The target is a WD_REPEATS_REGION domain-containing protein from Schistosoma, possibly a single domain of it.

Target sequence: MAPLTTTVDQYKLSSLPTDGVTAVRFQPGKAAPQFLVASSWDCTVRIYDVASGSQRLFYQHSTPVLDTAFSDTVHVVSGSLDGELKLFDCNTNQSKFCTIE

Starting nanobody, numbered sequentially along the chain: QVQLVESGGGLVQAGGTLKLSCAASGSDISRLIMAWYRQAPGKQRELVASIDDNGVTQYADSVKGRFTISKDNAENTLYLRMNSLKPEDTAVYYCKADEPRGYRMVDYWGQGTQVTVSS

Predicted starting complex, target first:
Amino acid sequence: MAPLTTTVDQYKLSSLPTDGVTAVRFQPGKAAPQFLVASSWDCTVRIYDVASGSQRLFYQHSTPVLDTAFSDTVHVVSGSLDGELKLFDCNTNQSKFCTIE
Amino acid sequence: QVQLVESGGGLVQAGGTLKLSCAASGSDISRLIMAWYRQAPGKQRELVASIDDNGVTQYADSVKGRFTISKDNAENTLYLRMNSLKPEDTAVYYCKADEPRGYRMVDYWGQGTQVTVSS
Repeated sequence: MAPLTTTVDQYKLSSLPTDGVTAVRFQPGKAAPQFLVASSWDCTVRIYDVASGSQRLFYQHSTPVLDTAFSDTVHVVSGSLDGELKLFDCNTNQSKFCTIE
Repeated sequence: QVQLVESGGGLVQAGGTLKLSCAASGSDISRLIMAWYRQAPGKQRELVASIDDNGVTQYADSVKGRFTISKDNAENTLYLRMNSLKPEDTAVYYCKADEPRGYRMVDYWGQGTQVTVSS
């Protein structure tokens, strides 16, 4: 009987952020999420395919991104150091500014 | 300081092809996030295509499969190849670059080049 082994699959994410990562979030609503989002001090939000580790999408803020999350399976929200908020649509690859008042 | 100069716009018949160029100076485009935007009369400027510092490309839904964004690092030039042009593609096309400077992303814009697609 082979011993129980914990297999740690190490794989390299493509297109890594170039500065500290501030948040990593999986796509919601699935037992096996397809995507994850990462925010970074390099002012970017990047979206990766979990199975392949490949970057699929990105957008940027003018200052470091402090937090990010999926607001549903196809939308990502993010906030940056200067108070900028963005909503990104993964289907159209468009982002909009959200205003804090 | 980054400077961007667009060229290659003009008048073309529907179904035609154009290639836009954006010559950059003041920084290597290999380290920049770059994009093409367009603005039709009376409309807000919209993102057409973008390419990041890793070469990952994205396209607006309205241009997917017809337009191709690319960088030529040797010529320090961003391109937009536009195939199967439609009258709806008529706009001024702008090149944008985002350069990391410290903990800020500083954006730069070109002057724009007119693309007109006739029926």

All structures and binding effects here are model predictions, and experiments might show something different.

## Candidate 1

If we introduce p.Val56Ile, p.Tyr59Asp and p.Tyr103Leu, should we expect the binder to improve? No, expect a steep decline.

In the starting binder, CDR2's Val56 rests on target Gln55 and Phe58, and the backbone of Tyr59 hydrogen-bonds to target Asn93. In CDR3, Tyr103 lies against target Trp41 and Pro64. The candidate has no reliable modelled pose. Losing the ring beside Trp41 could matter, but so could the other changes.

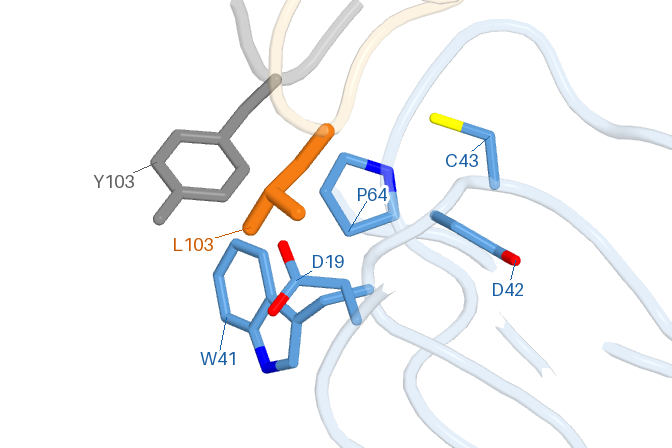
p.Tyr103Leu overlaid on the earlier pose near target Trp41 and Pro64, with the old side chain gray, the new one orange and target residues blue. Each close-up shows one of several predicted models, with close polar atoms joined by dashes; the discussion ignores those that don't recur across predictions.

## Candidate 2

Does binding rise after p.Asp52Asn? Yes, it is predicted to rise.

Binder Asp52, in CDR2, forms a salt bridge with target Arg46. Asparagine gives this up but keeps the hydrogen bond to target Gln55 and the packing on target Phe58, while binder Asn54 gains a hydrogen bond to Arg46. Binder Asp53 already pairs with that arginine, so a second negative charge may cost more to shield from water than it returns. This change is carried forward.

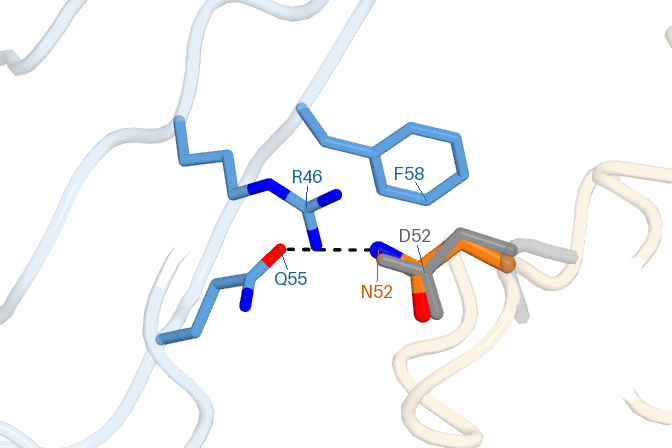
p.Asp52Asn beside target Arg46, Gln55 and Phe58.

## Candidate 3

How does p.Met105Ile rate as a modification to binding? Very harmful, the prediction suggests.

Met105 in the binder's CDR3 packs against target Cys43 and Ser62 and makes a backbone-to-backbone hydrogen bond with Ser62. With isoleucine, the model cannot place the binder confidently. Both residues are hydrophobic, so shape probably matters: methionine is long and flexible, whereas isoleucine branches next to the backbone and may disturb that bond.

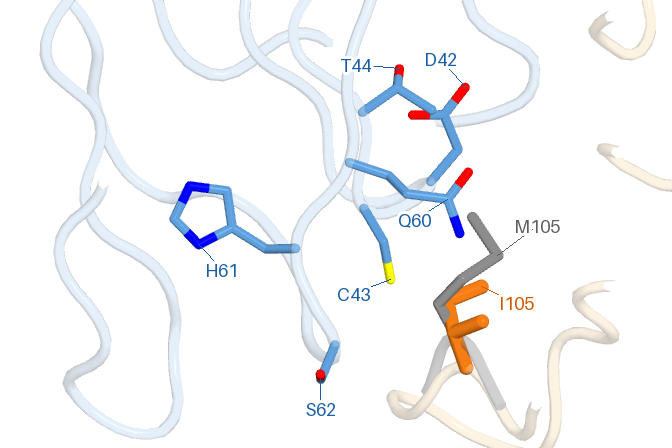
p.Met105Ile near target Cys43 and Ser62.

## Candidate 4

Should we expect improvement from p.Ser50Phe, p.Thr57Asp and p.Tyr103Gly? No, expect a large decline.

In the best design so far, Ser50 only grazes target Phe58, Thr57 has no lasting contact and Tyr103 leans on target Pro64. No dependable pose emerges after the changes. Phenylalanine may crowd the interface, and glycine removes a ring while loosening CDR3, but their effects cannot be separated.

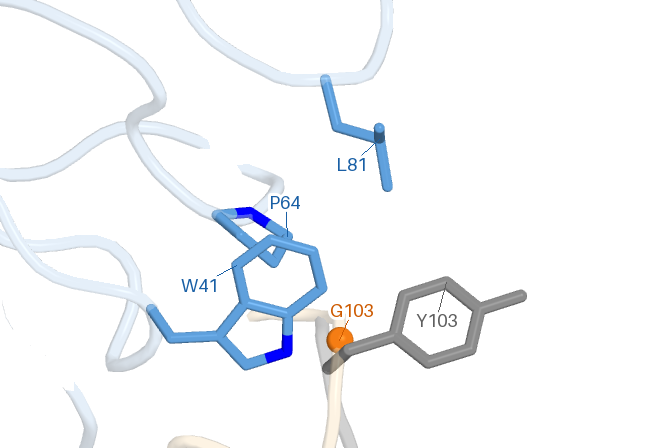
p.Tyr103Gly near target Trp41 and Pro64.

## Candidate 5

Does binding rise after p.Ile33Leu, p.Tyr59Ser and p.Arg104Gln? No, predicted binding falls sharply.

Binder Ile33, in CDR1, packs against target Phe58 and Gln60. Binder Tyr59 bonds to target Asn93 through its backbone, and Arg104 just brushes target Cys43, Ser62 and Thr63. The candidate's placement is uncertain. Leucine's different branching might spoil the fit at position 33, though it is not tested alone.

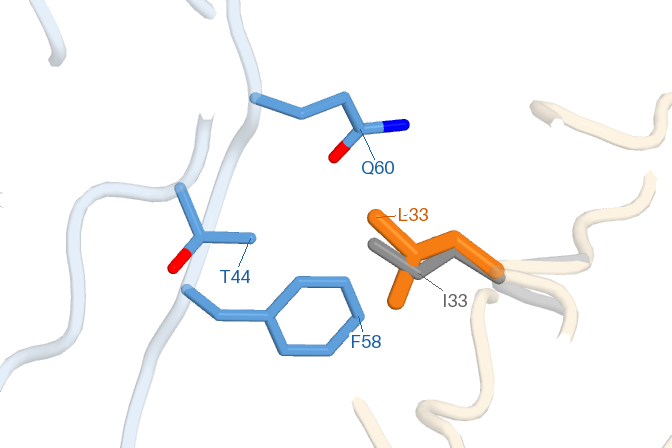
p.Ile33Leu overlaid on the earlier pose near target Phe58 and Gln60.

## Candidate 6

How would we rate p.Gln58Asn? Harmful to predicted binding, most likely.

The binder's Gln58, in CDR2, packs against target Leu57, Phe58 and Asn93 and hydrogen-bonds to the Phe58 backbone. Asparagine retains all of this except the Leu57 contact. It has the same amide on a side chain one carbon shorter, so the extra reach appears to be useful.

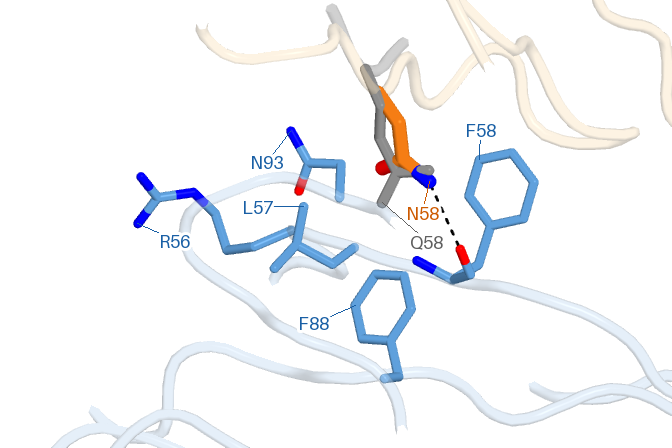
p.Gln58Asn beside target Leu57, Phe58 and Asn93.

## Candidate 7

If we introduce p.Val106Pro, should the binder improve? No, expect no meaningful change.

Neither valine nor proline makes steady contact with the target from this CDR3 position. Proline restricts the backbone, but the loop apparently tolerates that, even next to binder Met105. Val106 stays.

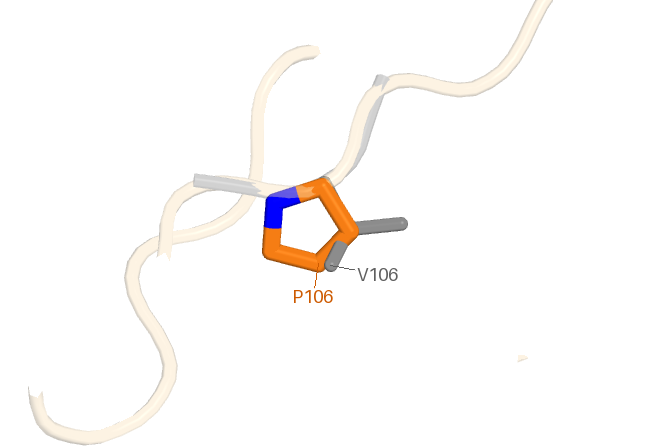
p.Val106Pro, with no target residue close enough to draw.

## Candidate 8

Does binding rise with p.Ile51Leu, p.Asn54Asp and p.Tyr59Phe? No, it drops a long way in the prediction.

Binder Asn54 touches target Ser15 and hydrogen-bonds to target Arg46 and Gln55. Binder Ile51 hardly meets target Phe58, and Tyr59 reaches target Asn93 through its backbone. The model finds no convincing pose for the candidate. Aspartate removes a hydrogen-bond donor and adds a charge beside binder Asp53, a plausible but unisolated cause.

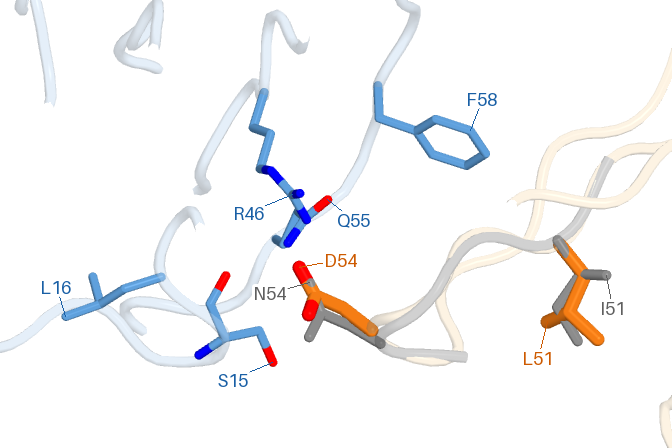
p.Asn54Asp and p.Ile51Leu overlaid on the earlier pose near target Ser15, Arg46, Gln55 and Phe58.

## Candidate 9

How do p.Asp53Asn, p.Pro100Lys and p.Met105Ile rate together? Severely harmful, by prediction.

Binder Pro100 has no stable contact to lose, but neutralizing Asp53 removes the charge that pairs with target Arg46. The binding pose becomes unreliable. Since p.Met105Ile has that effect alone, we learn little about the other two changes.

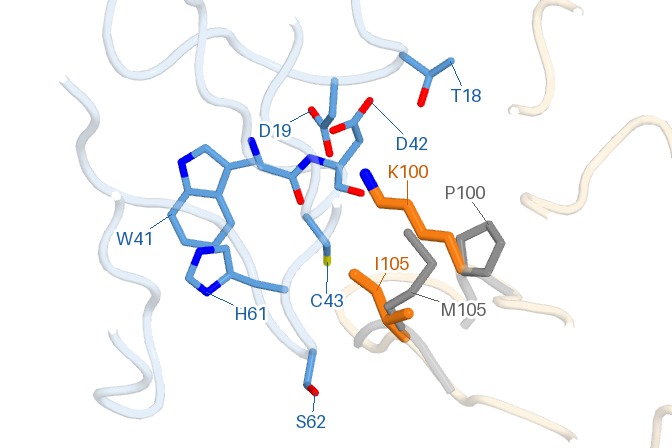
p.Met105Ile and p.Pro100Lys overlaid on the earlier pose near target Asp42, Cys43 and Ser62.

## Candidate 10

Should we expect p.Ile33Leu, p.Asn52Glu and p.Thr57Tyr to improve the binder? No, expect a major decline.

Binder Ile33 and Asn52 both pack against target Phe58, with Asn52 also bonding to target Gln55, while Thr57 has no consistent partner. No trustworthy pose remains. Glutamate restores the charge removed in candidate 2 and adds length, which may suit this spot poorly, although the other changes could contribute.

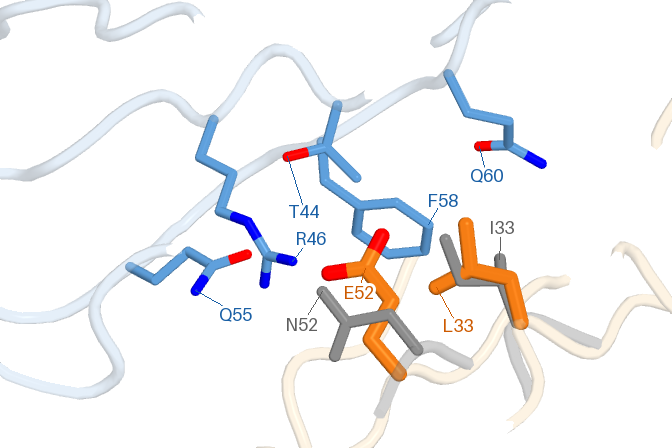
p.Asn52Glu and p.Ile33Leu overlaid on the earlier pose near target Arg46, Gln55 and Phe58.

## Candidate 11

Does binding rise after p.Ile51Leu, p.Asn54Gln and p.Asp98Asn? No, it is computed to fall.

Binder Leu51 skims target Phe58 as isoleucine does. Gln54 keeps the asparagine's contacts and adds a hydrogen bond to the backbone of target Leu16. In CDR3, Asn98 still packs against and bonds to target Gln60. The contacts do not explain the decline, and an added hydrogen bond evidently guarantees no gain.

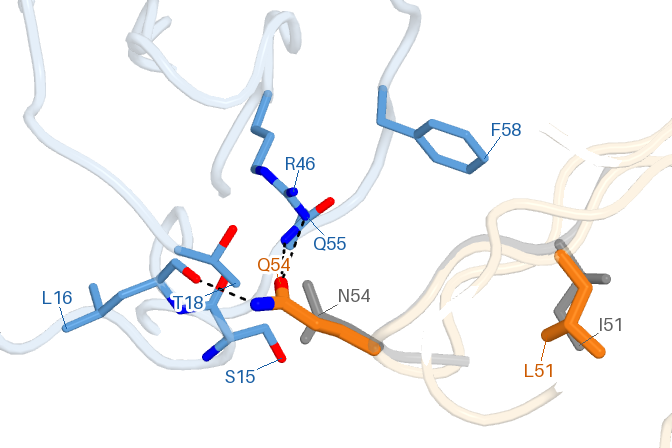
p.Asn54Gln and p.Ile51Leu near target Ser15, Leu16, Arg46, Gln55 and Phe58.

## Candidate 12

How would we rate p.Ile29Val, p.Pro100Leu and p.Tyr103His? Beneficial to predicted binding, most likely.

Binder position 29, in CDR1, has no steady target contact with either residue. In CDR3, Leu100 packs against target Asp42 and Cys43, where proline makes no lasting contact. His103 lies against target Trp41 as well as Pro64, whereas Tyr103 in the best design so far meets only Pro64. A longer nonpolar side chain and a smaller ring may fit this patch more closely, but no single change can take the credit. All three are carried forward.

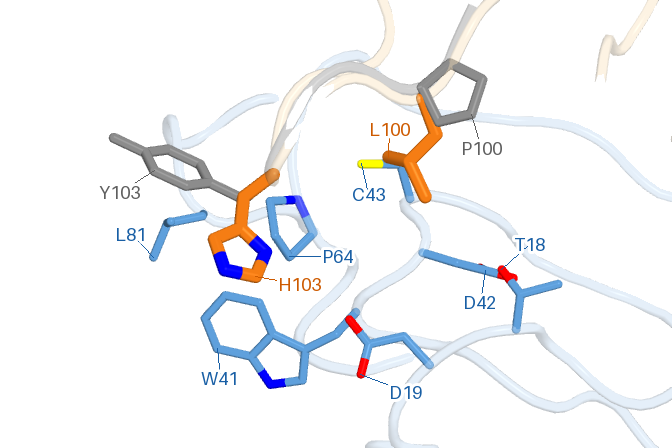
p.Tyr103His and p.Pro100Leu beside target Trp41, Asp42, Cys43 and Pro64.

## Candidate 13

If we introduce p.Ile51Lys, p.Leu100Thr and p.Arg104Gln, should the binder improve? No, expect a decline.

Binder Thr100 trades leucine's packing on target Asp42 and Cys43 for a hydrogen bond to the Asp42 backbone. Lys51 loses a faint contact with target Phe58, and Gln104 loses one with target Thr63. Elsewhere, binder Asn54 gains packing on target Gln55, while binder Gln58 leaves target Leu57. The lost packing may outweigh the gains.

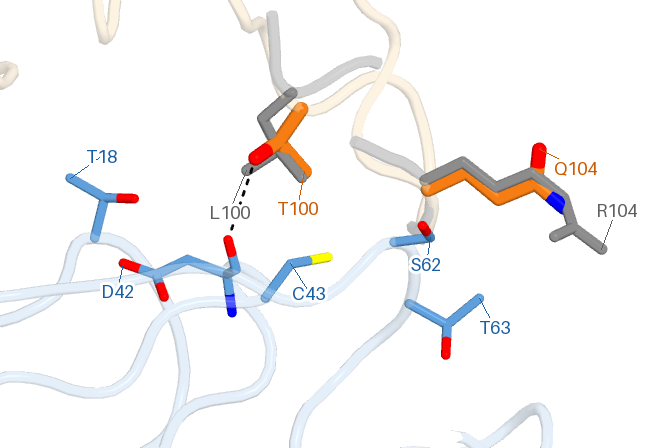
p.Leu100Thr and p.Arg104Gln near target Asp42, Cys43, Ser62 and Thr63.

## Candidate 14

Does binding rise after p.Asp53Asn, p.Asp98Glu and p.Met105Ala? No, the model predicts a steep fall.

Each change alters a binder contact: Asp53's salt bridge with target Arg46, Asp98's hydrogen bond to target Gln60, and Met105's packing on target Cys43 and Ser62. The pose is left unresolved. Alanine cannot fill methionine's space, but the lost charge or longer acid could also be responsible.

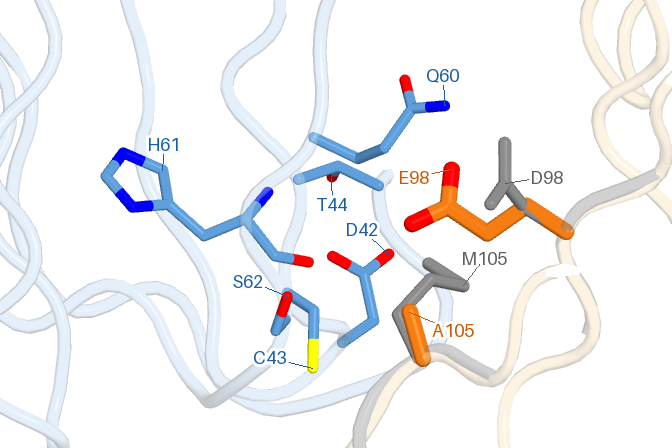
p.Met105Ala and p.Asp98Glu overlaid on the earlier pose near target Cys43, Gln60 and Ser62.

## Candidate 15

How do p.Gln58Asn, p.Asp98His and p.Met105Ala rate? Strongly harmful, according to the model.

Shortening binder Gln58 already costs the target Leu57 contact in candidate 6. Here a ring also replaces the acid bonded to target Gln60, and the methionine against target Cys43 is cut back. The binder cannot be positioned with confidence, which suggests that these CDR3 changes add to the damage.

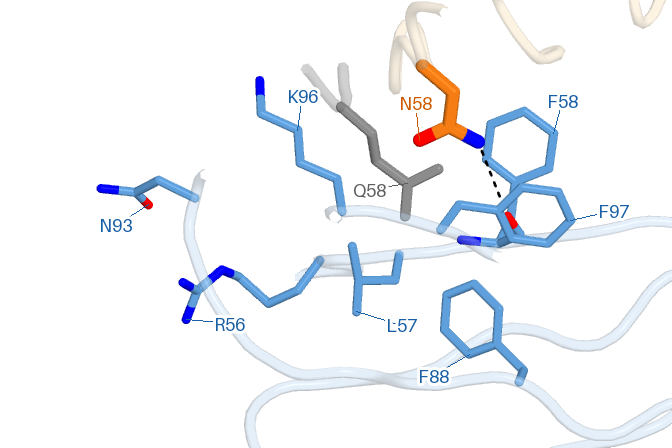
p.Gln58Asn near target Leu57, Phe58 and Asn93.

## Candidate 16

Should we expect improvement from p.Tyr59Leu? No, expect about the same binding.

Binder Tyr59 now has only glancing contact with target Asn93, and Leu59 makes a backbone hydrogen bond to it. Such a bond needs no particular side chain, so the ring seems dispensable. This hints that the accompanying changes matter more in candidates 1, 5 and 8, though those place different residues here. Tyr59 stays.

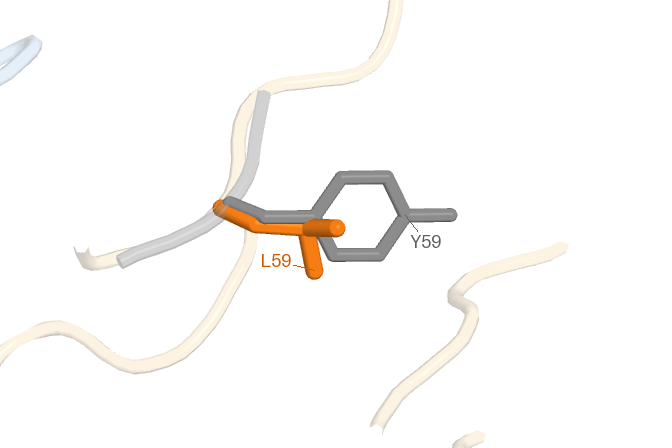
p.Tyr59Leu, with no target residue near enough to show.

## Candidate 17

Does binding rise after p.Ile33Val? No, it is predicted to fall.

Binder Val33 packs against target Phe58 and Gln60 just as isoleucine does, so the partners alone do not explain the loss. Valine is one carbon smaller and probably fills the space less snugly. Together with the leucine candidates, this suggests that both size and shape matter here.

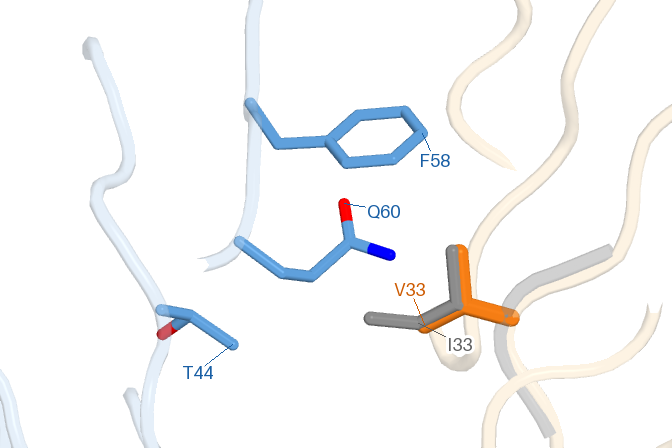
p.Ile33Val beside target Phe58 and Gln60.

## Candidate 18

How would we rate p.Val56Leu, p.Asp98Leu and p.His103Lys? Very harmful to predicted binding.

Leucine enlarges binder Val56 against target Gln55 and Phe58, and at position 98 its side chain cannot hydrogen-bond to target Gln60. Lysine replaces the ring on target Trp41 and Pro64 with a flexible, charged chain. The model settles on no firm pose, and any of the three could be at fault.

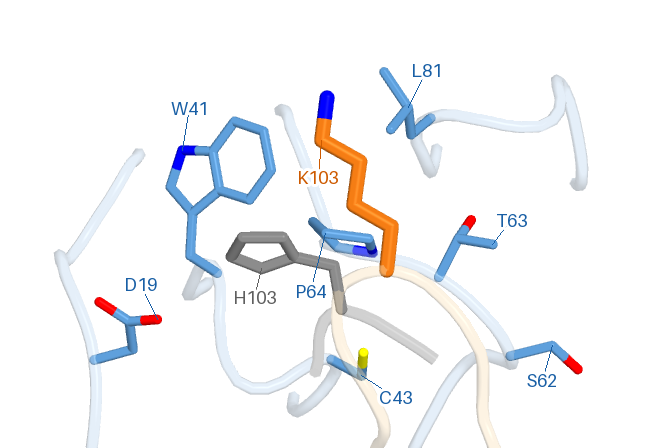
p.His103Lys overlaid on the earlier pose near target Trp41 and Pro64.

## What this target wants

The best design overall is candidate 12, carrying p.Ile29Val, p.Asp52Asn, p.Pro100Leu and p.Tyr103His. It is predicted to bind far better than the start, with moderate confidence in its interface.

Final sequence: QVQLVESGGGLVQAGGTLKLSCAASGSDVSRLIMAWYRQAPGKQRELVASINDNGVTQYADSVKGRFTISKDNAENTLYLRMNSLKPEDTAVYYCKADELRGHRMVDYWGQGTQVTVSS

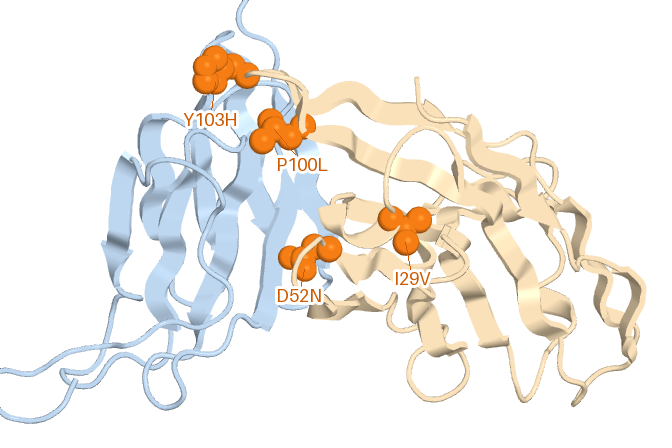
The final complex, with the target pale blue, the binder pale orange and side chains that differ from the start as orange spheres.

Around target Phe58, the predictions favor closely fitted binder residues: isoleucine at 33, neutral asparagine at 52 and glutamine at 58, long enough to reach target Leu57. Along target Cys43 and Ser62, they favor the binder's flexible Met105. Each of these preferences rests on a single change.

Evidence from grouped changes is less certain. It favors keeping binder Val56 on target Phe58, Asp53 and Asn54 facing target Arg46, and Asp98 bonded to target Gln60. It also points to nonpolar leucine at 100 against target Asp42 and Cys43, and a ring such as histidine at 103 against target Trp41 and Pro64.

Binder positions 59 and 106 each tolerate a substitution without gain. The predictions argue against shortening residues 33 or 58, branching or truncating 105, placing more acids beside Asp53, and assuming that an extra hydrogen bond will repay lost packing.